# Fitting a minibinder to an ArpU family regulator

A surface that mixes exposed hydrocarbon with charged groups asks two things of a binder: cover the greasy parts, and leave the charges with a partner or access to water. This site, on an ArpU family phage transcriptional regulator from Bacillota, spread that problem across a helix and the loops near both ends of the chain.

The target sequence, possibly one domain of the protein: MQTDLNLDIDCLKTARKVTEFLEKKLDRYLALSGKQRFDLKSPGMDGMPKAPSHGNGSESRMLNIWLAEEVVDCVGCAMRNMTKESQRILLSRYSDQMLTYNIARELSISSSTYSRKQEKALCEFADRFEFQLVKHGIHTEIEDLHVYPDEE

The starting minibinder, 93 residues long: SRKRSSSEEEEDQEELFRVMMRFASMEGEKHGPEFKKFADDVMEIVEKAHERGKLDQKELIRQFTEKAKEYPPKLRKREKKAIYRLNRLMIAL

Predicted structure:
């Protein structure tokens, strides 16, 4: 039983899930929050927590906007709280939208080395992002990006 | 960019403590009473470590794992996943 608790993650599948989030799902949050990918490098401290509006249709939309603002802030904070190499990789890829070939060239590493470092960075992001979601109180609203070995 | 000072490390430890307590508390309220007892026990483990002045990742994971063994395999899938997520937060130390 205790030895059957596998506390590791499937890093390859986790990295794929993080990639899908950063490449696709994040665009919706950015659009709703009025932010650009460039803003991930310098997410401001949110100076004012926003109270949700009321009203079913309008309230639902305003709650989605509030959540999107929190999610974008969590993404930026997560990237700032990663190891420096991982931070550079993910900000270059997902904030500056550089092609992976060009990032590897700037780092003076082979593409196979870059791929391994990016996978490590994506898995690191899953941990740092979860931390920020809990800190911001929204971890129940946003899907956990980890994939555990005994899932599916 | 800059080296982390001793004061900044203490702030990181305080933030980590608060995040772990928040997760355990919120997840403890989402599930059944057996899981709430487990979450309360985890919160006690984290609180005692914080009072000793250091959130030691290796020791926290050890105590967390031992406490998790006290709960039977009848935990629901969602409760089991909450255990995994809490463990990943400890690794963020």
């Amino acid at each position: 039983m205790q030895t059957d608790l596998n506390l590791d993650i499937d890093c390859l599948k986790t990295a794929r899930k993080v990639t899908e989030f950063l490449e696709k799902k994040l665009d919706r949050y950015l659009a709703l929050s009025g932010k650009q990918r460039f803003d991930l490098k310098s997410p401001g401290m949110d100076g004012m927590p926003k109270a949700p509006s009321h009203g079913n249709g309008s309230e639902s939309r305003m709650l989605n906007i509030w959540l999107a603002e929190e999610v974008v802030d969590c993404v930026g904070c997560a990237m700032r709280n990663m190891t420096k190499e991982s931070q550079r990789i993910l900000l270059s890829r997902y904030s500056d939208q550089m092609l992976t070939y060009n990032i590897a060239r700037e780092l003076s590493i082979s593409s196979s080395t870059y791929s391994r470092k990016q996978e490590k960075a994506l898995c690191e992001f899953a941990d740092r992002f979860e931390f920020q979601l809990v800190k911001h109180g929204i971890h129940t609203e946003i899907e956990d990006l980890h994939v555990y070995p005994d899932e599916e | 960019s800059r080296k982390r000072s001793s004061s900044e490390e203490e702030e990181d430890q305080e933030e980590l403590f608060r995040v772990m307590m928040r997760f355990a508390s919120m997840e403890g309220e989402k599930h059944g009473p057996e899981f709430k007892k487990f979450a309360d026990d985890v919160m006690e483990i984290v609180e005692k470590a914080h009072e000793r002045g250091k959130l030691d990742q290796k020791e926290l994971i050890r105590q967390f794992t031992e406490k998790a063994k006290e709960y039977p395999p009848k935990l629901r899938k969602r409760e089991k996943k909450a255990i995994y997520r809490l463990n990943r937060l400890m690794i963020a130390l």

The structures and binding effects below are a prediction model's presumably sensible guesses, and none was measured. Each step made one or more swaps in the incumbent, the best binder so far, and was judged against it.

## The margins and the target's terminal loops

Step 1 changed binder Arg76 to Asp, at a helix 4 position with no lasting target contact. Predicted binding was about the same, and the swap was dropped. Asp76 found no partner either, which may explain why reversing the charge mattered so little.

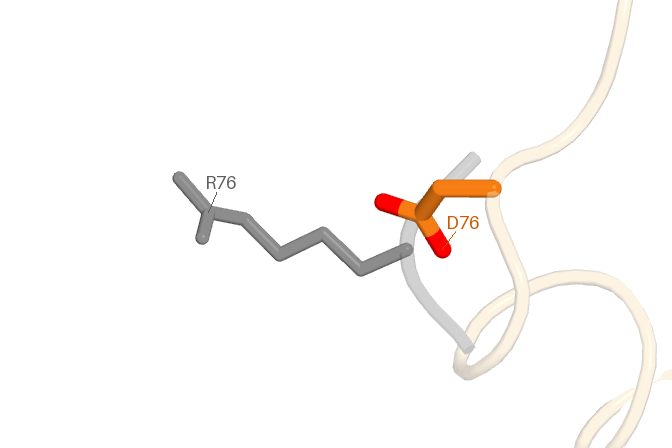
Arg76 to Asp, with the old side chain gray and the new one orange; target residues, blue in close-ups, are too distant to appear here. In every panel, a dashed line is a polar contact in that particular model; some don't hold up in repeat predictions, and the text doesn't count them.

Step 2 combined Arg22 to Lys with Tyr84 to Leu. The arginine had hydrogen-bonded to the backbone of target Val134 and Lys135, while the tyrosine lay against target Leu5, Leu7 and Tyr148 and bonded to Asp150. Expected affinity hardly moved, so the incumbent stayed. Lys22 kept the Lys135 bond, and Leu84 still met Leu7 and Tyr148, perhaps preserving enough of both roles.

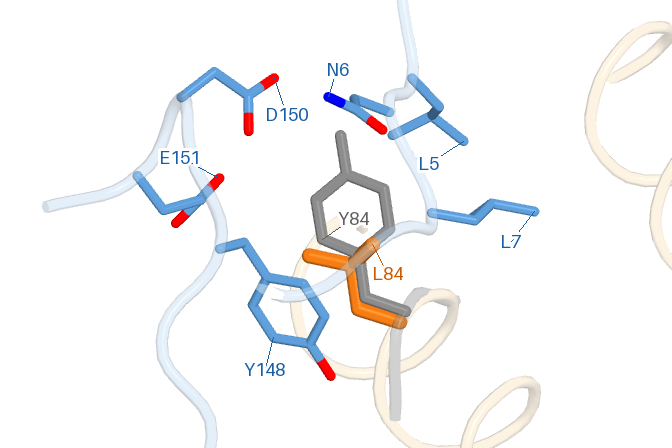
Tyr84 to Leu, with target Leu5, Leu7, Tyr148 and Asp150.

Step 3 tried Thr65 to Val in helix 3, where the threonine grazed target Leu7. The model saw no real change in binding, and the swap was set aside. Valine, similar in shape but lacking the hydroxyl, settled against Leu7 without evident benefit.

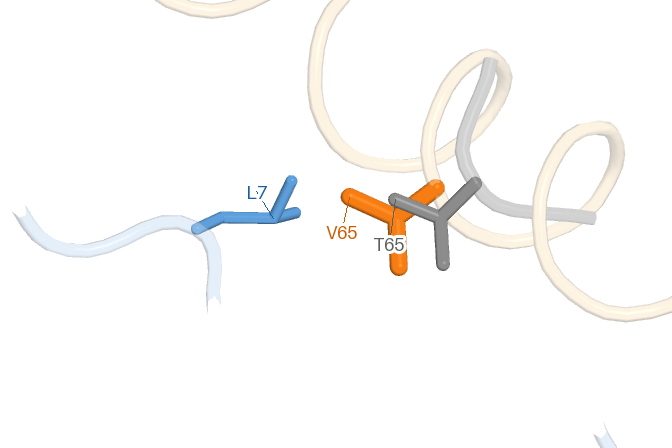
Thr65 to Val, beside target Leu7.

Step 4 made four swaps: Gln63 to Glu, Thr65 to Val, Arg76 to Asp and Leu93 to Val. Of the old residues, only Thr65 even brushed the target, at Leu7. The combination was predicted to strengthen binding and became the incumbent. Contacts at these positions were unchanged and did not explain the gain.

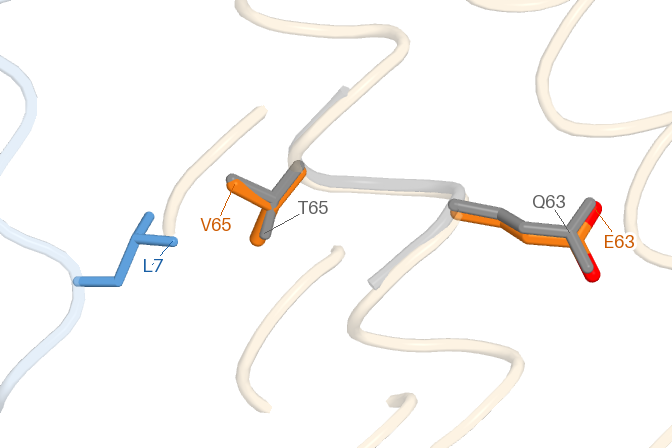
Thr65 to Val and Gln63 to Glu, with target Leu7.

## Helix 1 and the target's helix and adjoining loop

Step 5 changed binder Ser25 to Arg, at a position without a regular target partner. Predicted binding held level, and serine stayed. The longer arginine also failed to engage the target, presumably leaving its charge to the solvent.

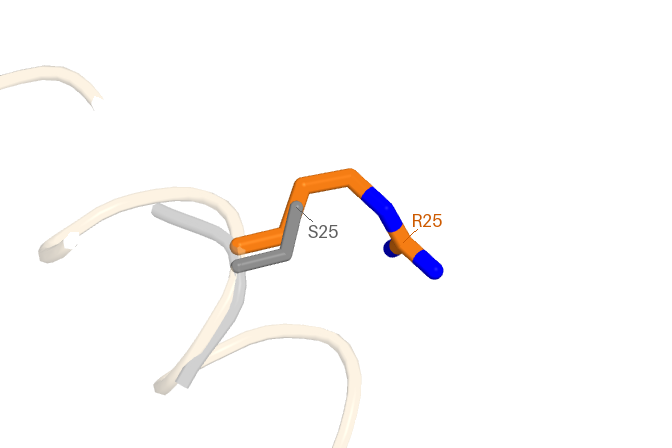
Ser25 to Arg, with no target residue near enough to draw.

Step 6 tried Val19 to Trp, where the valine nestled against target Phe131, Val134 and Lys135. By the model, the variant was far less likely to bind, and it was discarded. It could not be placed reliably on the target, possibly because the large indole ring crowded a closely fitted spot.

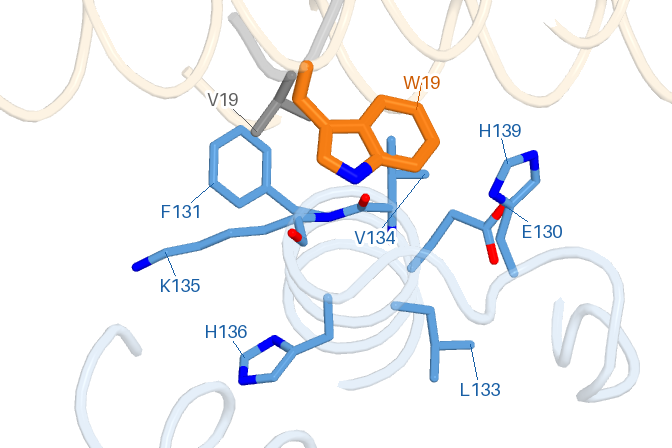
Val19 to Trp, overlaid on the earlier pose, with target Phe131, Val134 and Lys135.

Step 7 paired Met26 to Arg with Asn87 to Asp. The methionine had rested on target His139 and the asparagine on target Leu7. Expected affinity fell sharply, and neither swap was kept. Both contacts survived, and Arg26 even added a hydrogen bond to the backbone of target Gly137. Partly burying new charges may have been costly, though either swap could have been responsible.

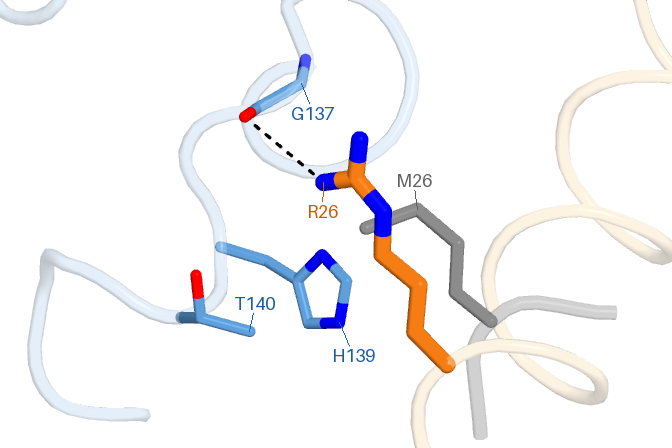
Met26 to Arg, with target Gly137, His139 and Thr140.

Step 8 combined Met26 to Thr, again opposite target His139, with Met90 to Ile, which had no persistent target contact. Predicted binding was stronger, and both were carried forward. Thr26 lay against His139 and hydrogen-bonded to it, while Ile90 stayed out of contact. A small, neutral hydroxyl plausibly suited the histidine ring, but the swaps were not tested separately.

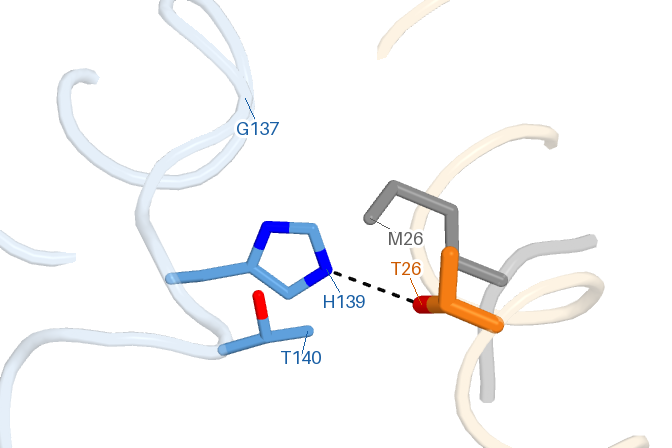
Met26 to Thr, with target Gly137, His139 and Thr140.

## The end of helix 4, near target Leu7 and Asp127

Step 9 brought Lys30 to Asp, Ile61 to Val, Arg88 to Leu and Ala92 to Ile. Lys30 had skimmed target Thr140, Ile61 had met target Leu7, and Ala92 had sat by target Asp127, Arg128 and Phe131. Arg88 had formed a salt bridge with Asp127, bonded to Leu7's backbone and leaned on target Ile9 and Tyr148.

The set was expected to hurt badly and was rejected. Ile92 kept alanine's contacts, but Asp30 and Val61 lost touch, and Leu88 met only target His146. Losing arginine's charge and hydrogen bonding was a plausible cause, though not an isolated one.

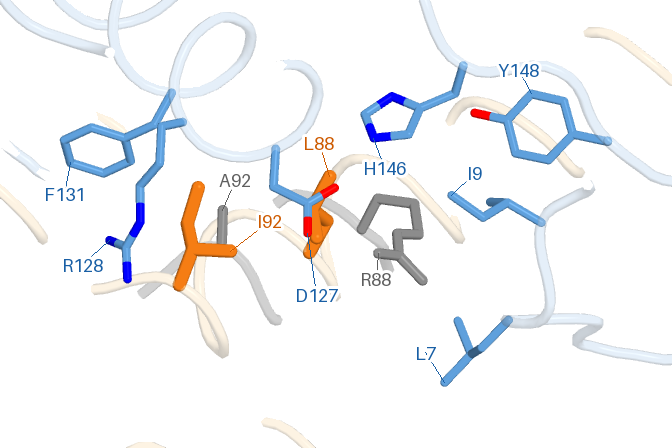
Arg88 to Leu and Ala92 to Ile, with target Leu7, Asp127, Phe131 and His146.

Step 10 changed Ile91 to Tyr, where the isoleucine lay against target Leu7. This swap was expected to enhance affinity, and it entered the incumbent. Tyr91 itself only brushed target Asp127, but binder Phe64 and Val65 now met Leu7, and binder Lys80 reached target Leu5. The benefit may have come indirectly, through this repacking.

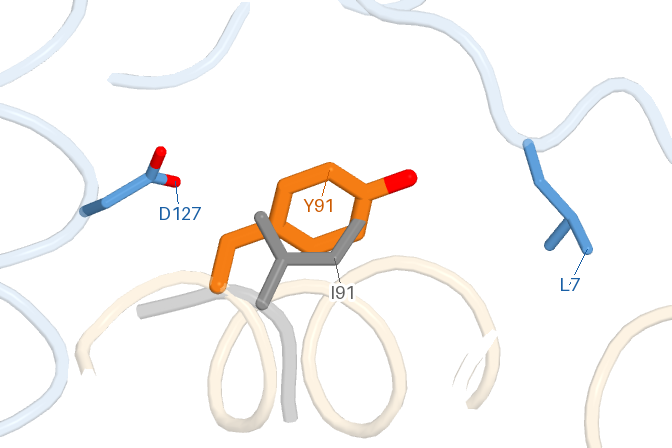
Ile91 to Tyr, with target Leu7 and Asp127.

Step 11 tried Asn87 to Tyr at another position touching target Leu7. Predicted binding was weaker, so asparagine remained. Tyr87 still contacted Leu7, but binder Phe64 and Val65 no longer did, suggesting that the bulky ring got in their way.

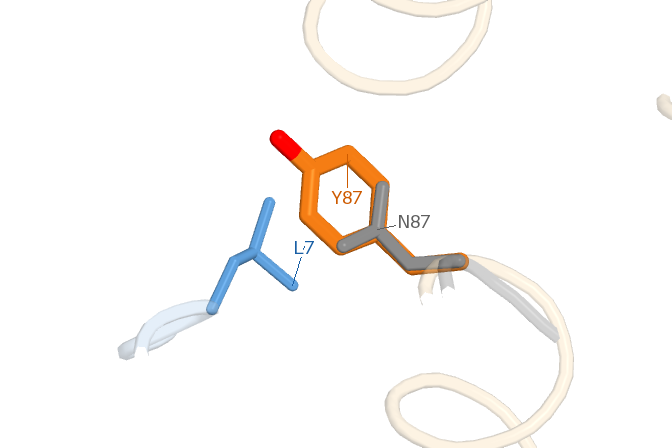
Asn87 to Tyr, beside target Leu7.

## Across the binding face

Step 12 combined Glu9 to Asp, Thr26 to Met, Gln57 to Pro and Tyr91 to Thr. Binder Glu9 and Gln57 had no stable target partners, Thr26 had bonded to target His139, and Tyr91 had grazed target Asp127. The model made this variant less likely to bind, and it was dropped. Met26 touched His139 without the hydrogen bond, Thr91 lost touch, and the packing gained in step 10 vanished. Those losses may have mattered, as may putting proline in helix 3.

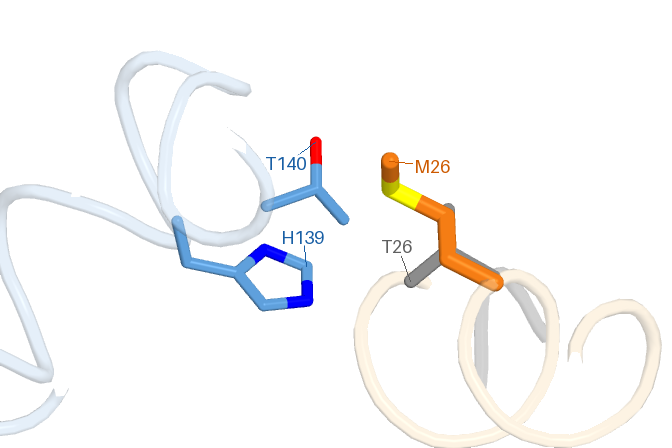
Thr26 to Met, with target His139 and Thr140.

Step 13 made Glu15 to Ile, Phe23 to Thr, Pro72 to Val and Val93 to Phe. Glu15 had lain on target Phe131 and paired with Lys135, and Phe23 had covered target Val134 and His139. Pro72 had no settled contact, while Val93 skimmed target Arg128 and Phe131.

The swaps were predicted to weaken binding greatly, and none survived. Val72 reached target Leu5 and Phe93 met Phe131, but the binder shifted, the salt bridge disappeared, Thr23 disengaged and binder Val19 lost Phe131 and Lys135. New peripheral contacts apparently could not make up for a loosened helix 1.

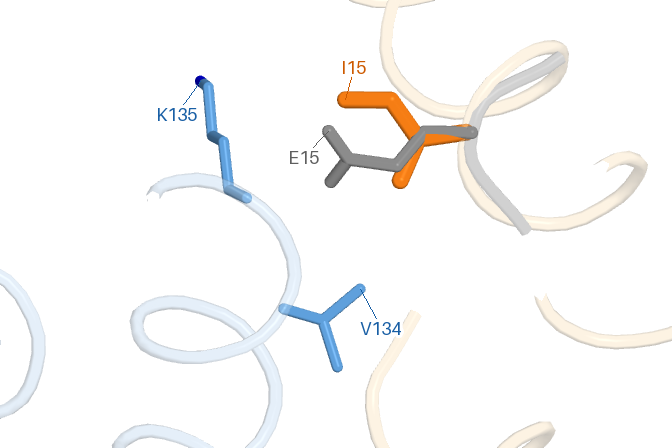
Glu15 to Ile, with the old binder overlaid on the new pose, beside target Val134 and Lys135.

Step 14 tried Glu15 to Asp, Lys80 to Arg, Tyr84 to Asn and Asn87 to Val. On the target, Glu15 had engaged Phe131 and Lys135, Lys80 had touched Leu5, and Asn87 had touched Leu7. Tyr84 had spanned target Leu5 through Leu7, Tyr148 and Asp150.

Expected affinity was essentially unchanged, and the incumbent stood. Asp15 preserved the salt bridge, Arg80 grazed target Asp4, Asn84 met Tyr148 and bonded to the backbone of target Asn6, and Val87 kept Leu7. The replacements seemed to cover much the same jobs.

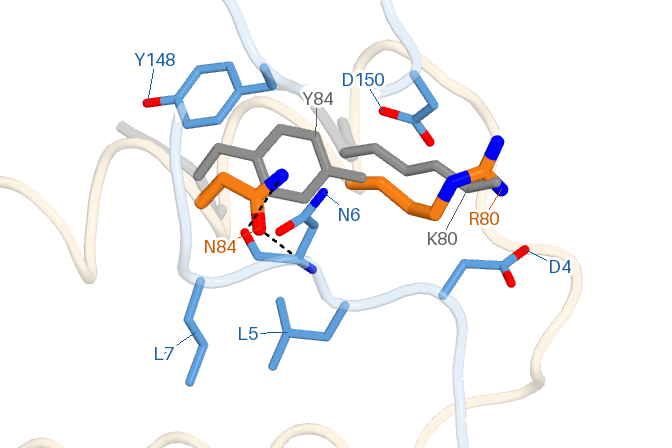
Tyr84 to Asn and Lys80 to Arg, with target Asp4, Leu5, Asn6, Tyr148 and Asp150.

Step 15 combined Arg22 to Ser, Tyr84 to Val, Arg88 to Tyr and Val93 to His. Arg22 had bonded to the target backbone at Val134 and Lys135, Tyr84 had bridged the target's terminal loops, Arg88 had paired with target Asp127, and Val93 had brushed target Arg128 and Phe131. Predicted binding was far weaker, and the set was discarded. No trustworthy pose emerged, so blaming the loss of both arginines remained a guess.

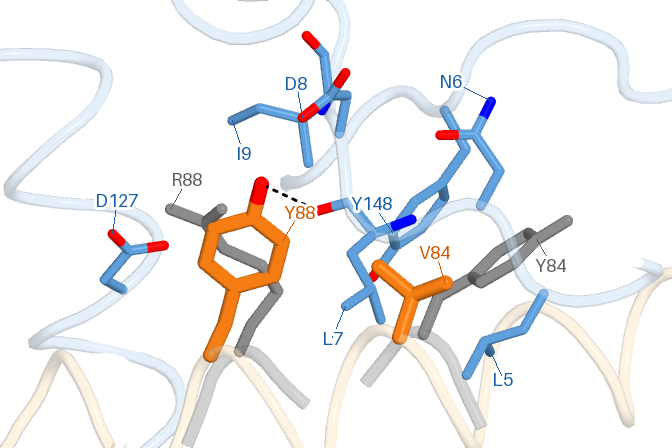
Arg88 to Tyr and Tyr84 to Val, with target Leu7, Ile9, Asp127 and Tyr148.

## The start of helix 4 and the middle of helix 1

Step 16 changed binder Glu79 to Ile, where the glutamate had no consistent target contact. The swap was expected to help and was adopted. Ile79 and binder Ala68 both settled against target Met1, and binder Lys80 formed a salt bridge with target Asp150. A nonpolar side chain probably gave the methionine a better resting place than a carboxylate had.

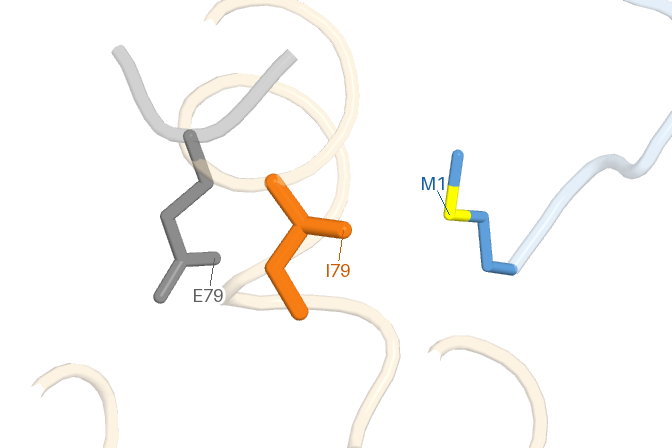
Glu79 to Ile, beside target Met1.

Step 17 tried Val19 to Trp on this newer incumbent, where the valine still met target Phe131, Val134 and Lys135. The swap was expected to reduce affinity severely, and valine stayed. This time tryptophan touched the same residues, so the contacts alone did not explain the loss. Excess bulk was a reading that fitted both attempts.

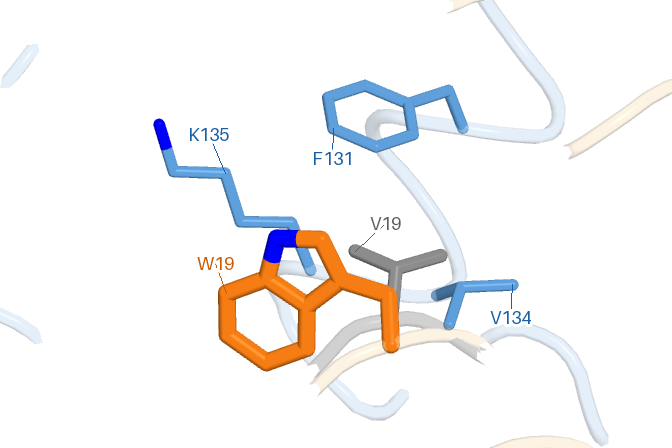
Val19 to Trp, with target Phe131, Val134 and Lys135.

## The whole interface

The best design was the one from step 16, carrying Met26 to Thr, Gln63 to Glu, Thr65 to Val, Arg76 to Asp, Glu79 to Ile, Met90 to Ile, Ile91 to Tyr and Leu93 to Val. By the model, it was far more likely to bind than the start, and its interface was predicted with confidence.

Its sequence: SRKRSSSEEEEDQEELFRVMMRFASTEGEKHGPEFKKFADDVMEIVEKAHERGKLDQKELIREFVEKAKEYPPKLDKRIKKAIYRLNRLIYAV

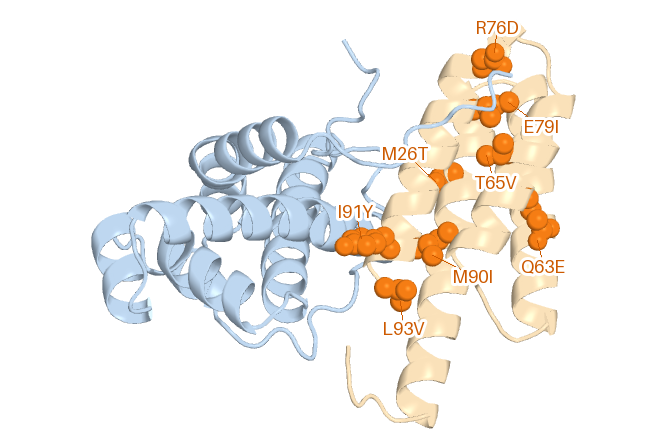
The final complex, with the target pale blue, the binder pale orange and side chains changed from the start as orange spheres.

On binder helix 1, the predictions favored a close fit to target Phe131, Val134 and Lys135, most clearly through compact valine at 19. Less direct evidence supported an acid at 15, a basic hydrogen-bond donor at 22, phenylalanine at 23, and threonine at 26 for target His139.

On helix 4, they favored nonpolar isoleucine at 79 for target Met1, and tyrosine at 91. The preferred design also kept Leu89 against target Phe131 and Val134, and basic residues at 80, 81, 85 and 88 opposite the target's acids, while position 84 tolerated leucine or asparagine. The predictions argued against tryptophan at 19 and tyrosine at 87, and against combinations that put charges at 26 and 87, stripped helix 1 of its contacts or removed binder Arg88.